# Redesigning a Minibinder Against a Carrier Domain

The starting design is a 64-residue minibinder that lays its first two helices against a carrier domain-containing protein from Paenibacillaceae. The target sequence may represent a single domain of that protein.

Target: MARSEHVEGEVTLTIPQSALLEQLITKKLCEVFNRTVEVGSETDLRDEGLDSLKMIALIVSIEVEFDIQIDDDDLLIDNFSSIKKIAILLSGKYGEQ

Starting binder: PIPRERLRARLQVVYSILRARYPGPGELPIVDRSMREFIAHIADLGGYPEALALEVLEEVKPAN

Computed backbone of the complex, before any changes:
Amino acid sequence: MARSEHVEGEVTLTIPQSALLEQLITKKLCEVFNRTVEVGSETDLRDEGLDSLKMIALIVSIEVEFDIQIDDDDLLIDNFSSIKKIAILLSGKYGEQ
Amino acid sequence: PIPRERLRARLQVVYSILRARYPGPGELPIVDRSMREFIAHIADLGGYPEALALEVLEEVKPAN
Repeated sequence: MARSEHVEGEVTLTIPQSALLEQLITKKLCEVFNRTVEVGSETDLRDEGLDSLKMIALIVSIEVEFDIQIDDDDLLIDNFSSIKKIAILLSGKYGEQ
Repeated sequence: PIPRERLRARLQVVYSILRARYPGPGELPIVDRSMREFIAHIADLGGYPEALALEVLEEVKPAN
């Protein structure tokens, strides 16, 4: 399936479906790292340079994008160590209706 | 931009991380230009100038 998609995101107030969520997370990672971050969803982001400080920058970017507040209890590097983990956190805890 | 208090809370976590990396009495060190630029970047992501980050730093300084 060849899909030409809108790559420029719109401001959203809700957590999107898992596939779109992972694309948005990747976009935010690129913004935080100031470079292209093209890794698999289970790749350990700490090996890509994610640390506690970059995690906070990522969290701020996510909070602005979705207009949410991520709990301090979730601010653990292990929760953000892969794109898949970040997506599960957001869609599970912050994506419920 | 995110609410000012939300960004303040995020910056407090940033300064707590920096304290853990640079333990010791007194003021939290700003170790180089790149760290200050990174902190300014976080404020900007939240929609605020660097001055907010400096306000938070003053508020979270340890009382002696």

Nonpolar side chains on these helices cover the target's Leu53, Ile56, Ala57 and Val60. The binder's Arg10 forms salt bridges with target Glu63 and Asp72, and its Arg21 pairs with target Asp51. All structures here are predicted, and all outcomes are computed from their interfaces rather than measured. Each mutant changes the incumbent, the best binder so far.

## 1. F38W

Q: What does F38W do in helix 2?

A: Predicted binding is reduced. Tryptophan meets target Leu53, Lys54 and Ala57 just as phenylalanine does, but binder Ile2 loses target Glu63 and binder Leu7 loses target Val60. The larger ring may shift how the binder sits.

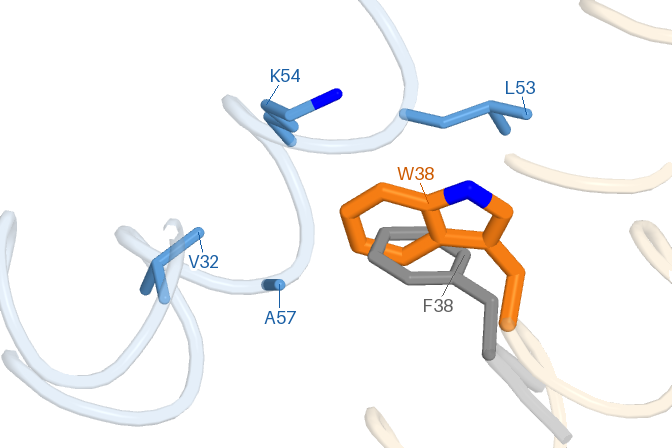
F38W, with the old side chain gray, the new one orange, and target Val32, Leu53, Lys54 and Ala57 blue. Here and below, any dashes link polar atoms that lie close in one sampled model; the text counts only contacts that most of the models share.

## 2. R6H and G47L

Q: How does R6H in helix 1 fare alongside G47L in a loop?

A: Computed binding goes up sharply, and this mutant becomes the incumbent. Histidine trades arginine's hydrogen bond to the target's Ile68 backbone for one to its Glu63. Where glycine has no lasting contact, leucine reaches target Val60, Ser61 and Val64, plausibly burying more nonpolar surface. Binder His41 also gains a hydrogen bond to the target's Val32 backbone, although binder Arg21 loses its salt bridge. Neither change can be credited alone.

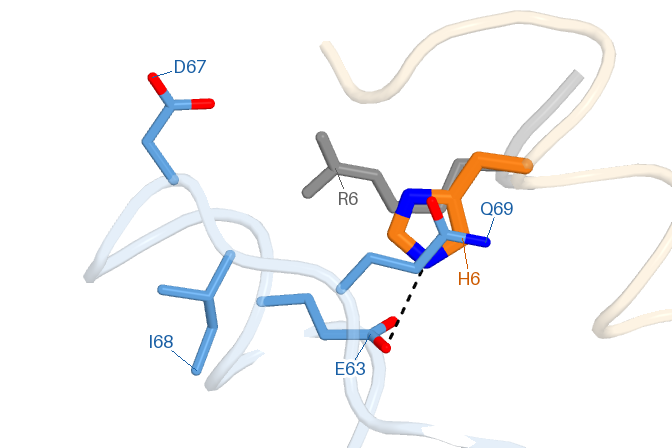
R6H beside target Glu63, Asp67, Ile68 and Gln69.

## 3. V13L and L47S

Q: What follows from V13L in helix 1 together with L47S?

A: Predicted binding is reduced. Binder position 13 keeps its contact with target Ile56, but serine at 47 gives up target Val60 and Ser61 and only grazes Val64. A small polar side chain probably covers this patch poorly, though V13L may contribute.

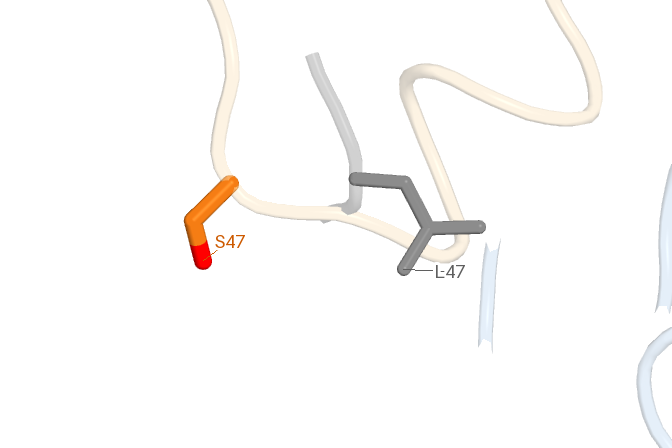
L47S, with the old binder laid onto the new pose and no target residue near enough to draw.

## 4. A53I

Q: Does A53I, in the binder's third helix, matter?

A: It is predicted to be very damaging. Neither side chain steadily touches the target, yet binder Ile42 loses target Val60. The contacts explain little here; extra bulk may disturb the binder's own packing.

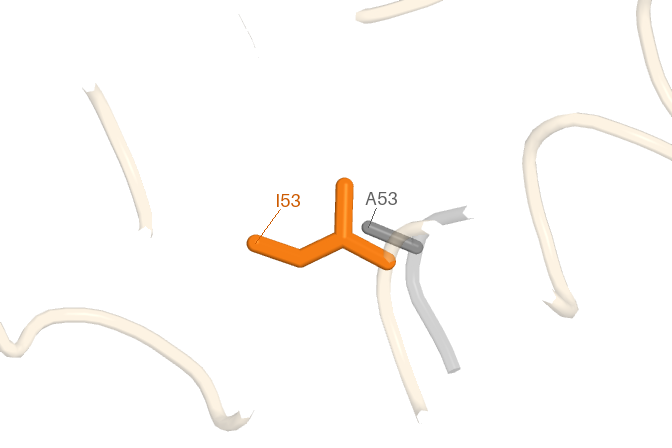
A53I, with no target residue close enough to show.

## 5. L45W

Q: What happens with L45W in helix 2?

A: Computed binding goes down steeply. Tryptophan keeps target Glu31 and Val32 and adds Ala57 and Ser61. Meanwhile, binder Arg10, His41 and Ile42 lose their packing against target Ile56, Val32 and Val60, respectively. The large ring seems to gain its contacts at its neighbours' expense.

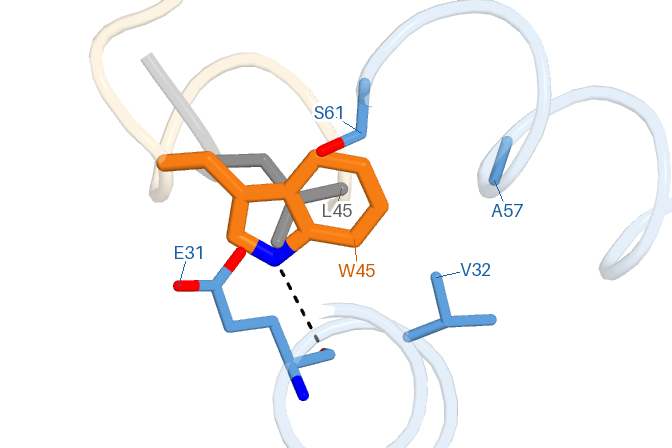
L45W among target Glu31, Val32, Ala57 and Ser61.

## 6. I17L and F38D

Q: Suppose I17L in helix 1 is paired with F38D?

A: Predicted binding is greatly reduced, and no reliable pose emerges. In the incumbent, Ile17 touches target Ser52 and Leu53, while Phe38 covers target Ile56 and Ala57. Burying aspartate's charge there is likely costly, but the changes are not separated.

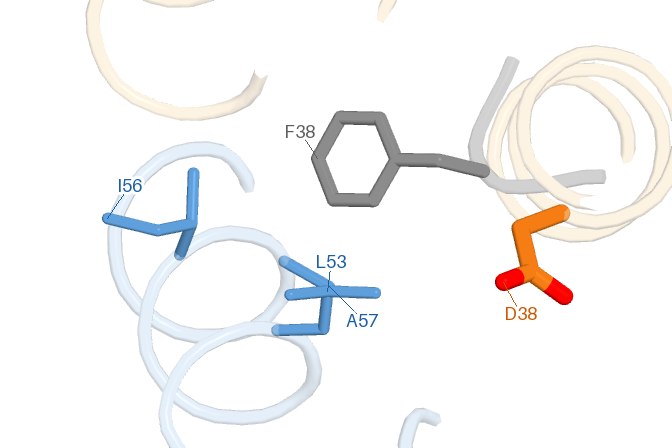
F38D laid onto the earlier design's pose, near target Leu53, Ile56 and Ala57.

## 7. R10Q and L47T

Q: And R10Q in helix 1 with L47T?

A: Computed binding falls a long way, and the binder sits differently. Arginine's salt bridges to target Glu63 and Asp72 disappear, and glutamine instead hydrogen-bonds to the target's Val32 backbone. Threonine merely brushes target Ser52 and Leu53. Losing both the charge and the loop's leucine may leave the former orientation unsupported.

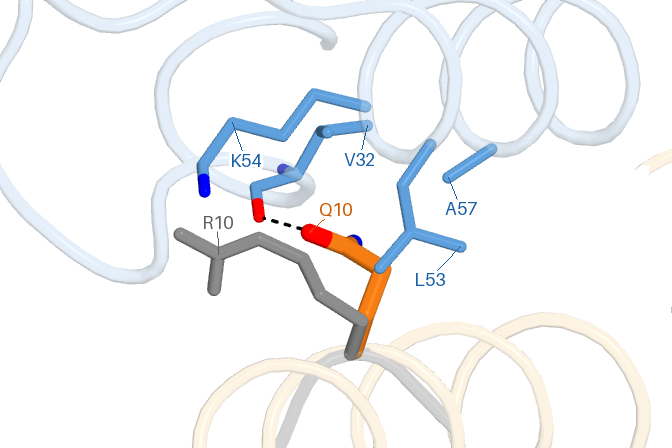
R10Q near target Val32, Leu53, Lys54 and Ala57, with the old binder laid onto the new pose.

## 8. P62A

Q: What comes of P62A in helix 3?

A: Predicted binding is improved, making this mutant the incumbent. Neither residue has a stable target contact, so the interface offers no direct explanation. Alanine has the backbone NH that proline lacks and may steady the end of the helix.

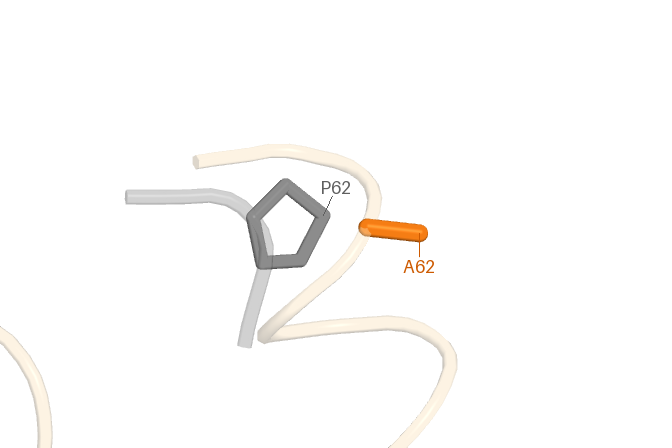
P62A, with no target residue within drawing range.

## 9. V14A

Q: How does the binder respond to V14A in helix 1?

A: The change is predicted to be highly damaging. Valine nestles against target Leu53 and Ile56, whereas alanine scarcely reaches Leu53. Binder Ile42 and Leu45 lose contacts too, suggesting that the gap loosens helix 2's fit as well.

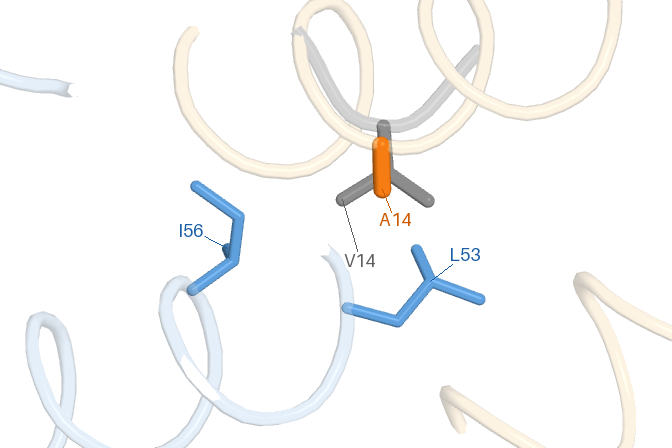
V14A facing target Leu53 and Ile56.

## 10. V13I

Q: What about V13I, one position earlier?

A: Predicted binding is essentially unchanged, and the incumbent stays. Isoleucine retains target Ile56 but loses Leu75, while binder Ile17 picks up target Leu53. The loss and gain may roughly cancel.

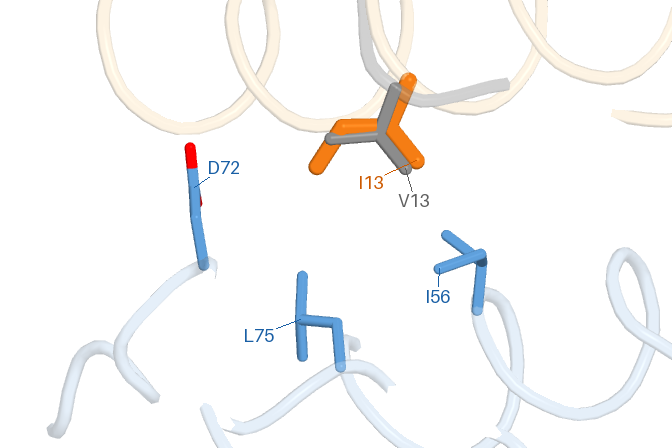
V13I beside target Ile56, Asp72 and Leu75.

## 11. V13M and I17F

Q: Where do V13M and I17F together lead?

A: Computed binding goes down markedly. Methionine preserves contact with target Ile56 and Leu75, and phenylalanine adds target Leu53 to Ser52. However, binder Ile42 and Leu45 part from target Val60 and Val32, respectively. Added bulk on helix 1 may lever helix 2 away.

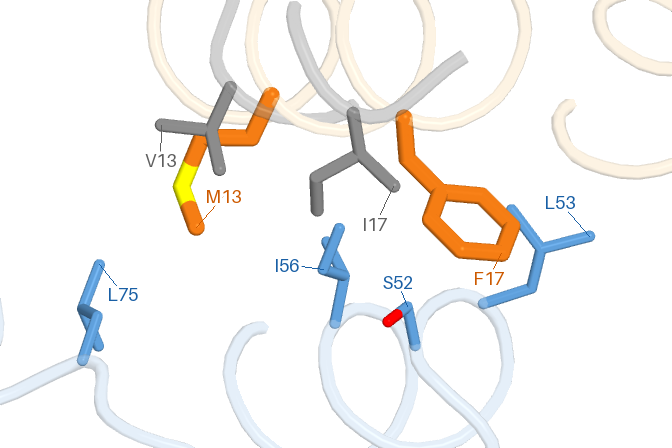
V13M and I17F with target Ser52, Leu53, Ile56 and Leu75.

## 12. F38V

Q: What is the effect of F38V?

A: Predicted binding is strongly reduced. Phenylalanine spans target Leu53, Ile56 and Ala57, but valine reaches only Leu53. Binder Arg10 and Val13 also lose target Ile56. Since tryptophan falls short too, this site appears to select for size and shape as well as hydrophobicity.

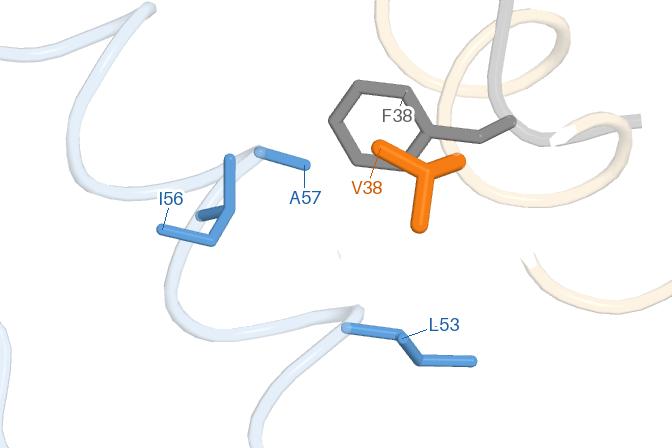
F38V against target Leu53, Ile56 and Ala57.

## 13. I2L and F38M

Q: How do I2L, in the opening loop, and F38M combine?

A: They are predicted to be severely damaging. Leucine adds target Val60 to Val64, and methionine keeps phenylalanine's partners, yet binder His41, Ile42 and Leu45 each lose some packing. A flexible chain may brace helix 2 less well than a ring, though I2L could also be responsible.

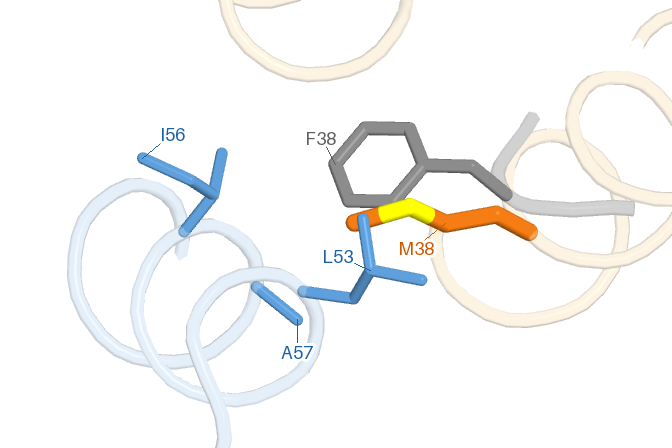
F38M next to target Leu53, Ile56 and Ala57.

## 14. L45I and L47M

Q: What if the changes are L45I and L47M?

A: Computed binding drops heavily. Isoleucine holds target Glu31 but loses Val32, and methionine holds target Val64 but loses Val60 and Ser61. Both are nonpolar, so leucine's shape probably matters at one or both positions.

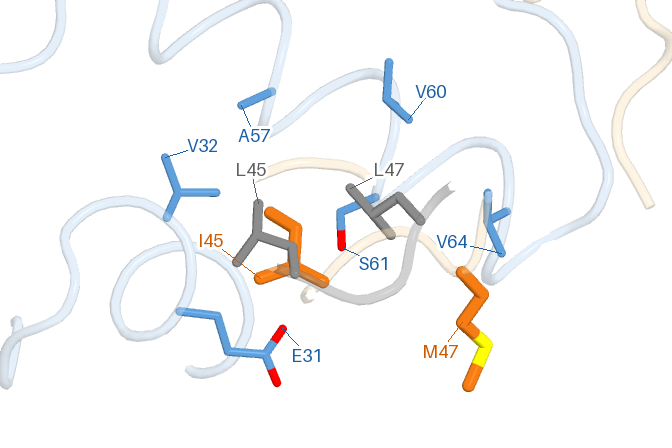
L47M and L45I with target Glu31, Val32, Ala57, Val60, Ser61 and Val64.

## 15. R10Y

Q: What does R10Y do by itself?

A: Predicted binding is greatly reduced, and the mutant cannot be placed with confidence. Arginine lies against target Ile56 and Val60, bridges to Glu63 and Asp72, and hydrogen-bonds to the Ile70 backbone. A neutral aromatic ring presumably cannot serve all these roles.

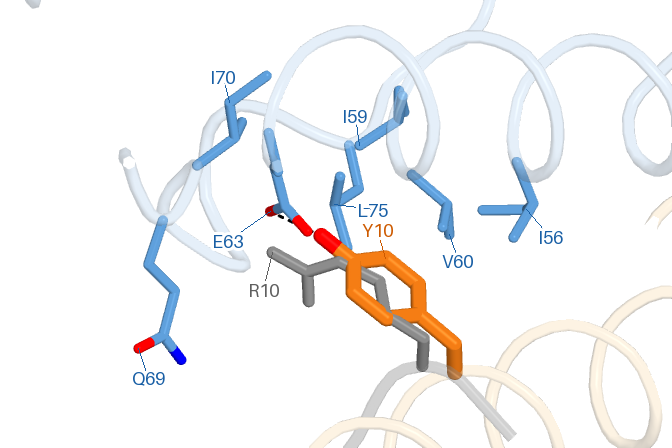
R10Y amid target Ile56, Val60, Glu63 and Ile70.

## 16. H6Y and L45R

Q: How does H6Y fare with L45R?

A: The pair is predicted to be very damaging, leaving the pose uncertain. Tyrosine may disrupt histidine's hydrogen bond to target Glu63, and arginine may suit target Val32 poorly despite the acidic Glu31 beside it. Their effects cannot be told apart.

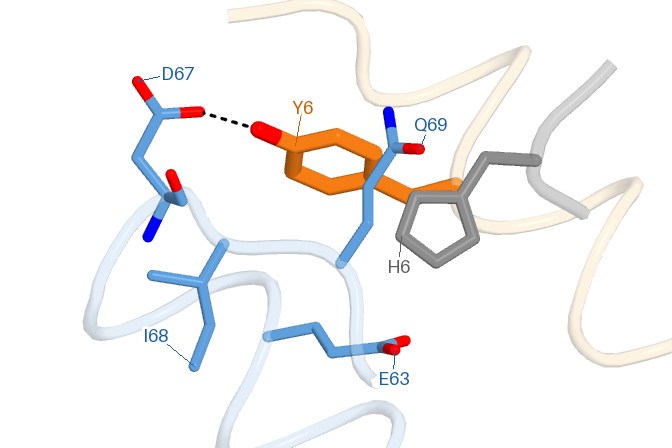
H6Y near target Glu63, Asp67, Ile68 and Gln69.

## What this target asks of a binder

The best design carries R6H, G47L and P62A, and its predicted binding is much improved over the start, with a confidently modelled interface.

Final binder: PIPREHLRARLQVVYSILRARYPGPGELPIVDRSMREFIAHIADLGLYPEALALEVLEEVKAAN

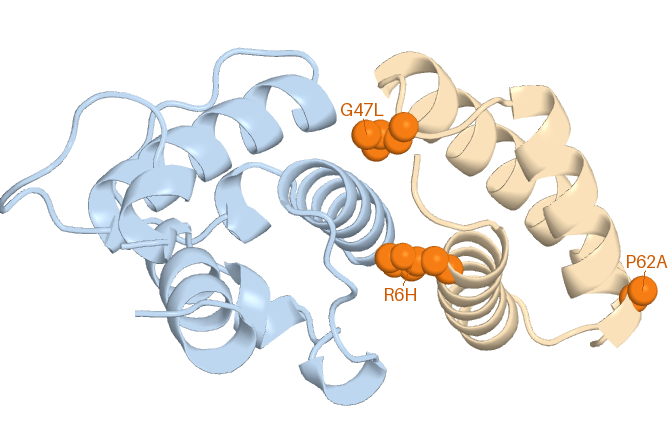
The final complex, with the target pale blue, the binder pale orange, and the side chains changed by R6H, G47L and P62A as orange spheres.

The predictions favor arginine at binder position 10, where it joins the target's acidic Glu63 and Asp72. For the target's nonpolar ridge of Leu53, Ile56 and Ala57, they favor closely fitted hydrophobes: valine at 14 and phenylalanine at 38. Position 13 tolerates isoleucine as well as valine.

Around this core, the preferred binder places Leu45 and a hydrogen-bonding His41 at target Val32, with Ile42 against target Ala57 and Val60. Binder His6, bonding to target Glu63, and binder Leu47, covering target Val60 and Val64, are favored as a pair. Away from the interface, alanine is preferred at binder positions 53 and 62.

The predictions argue against replacing the binder's Arg10, shrinking its Val14 or Phe38, and putting tryptophan at 38 or 45. Charge at those last two sites is also suspect, though it appears only alongside other changes.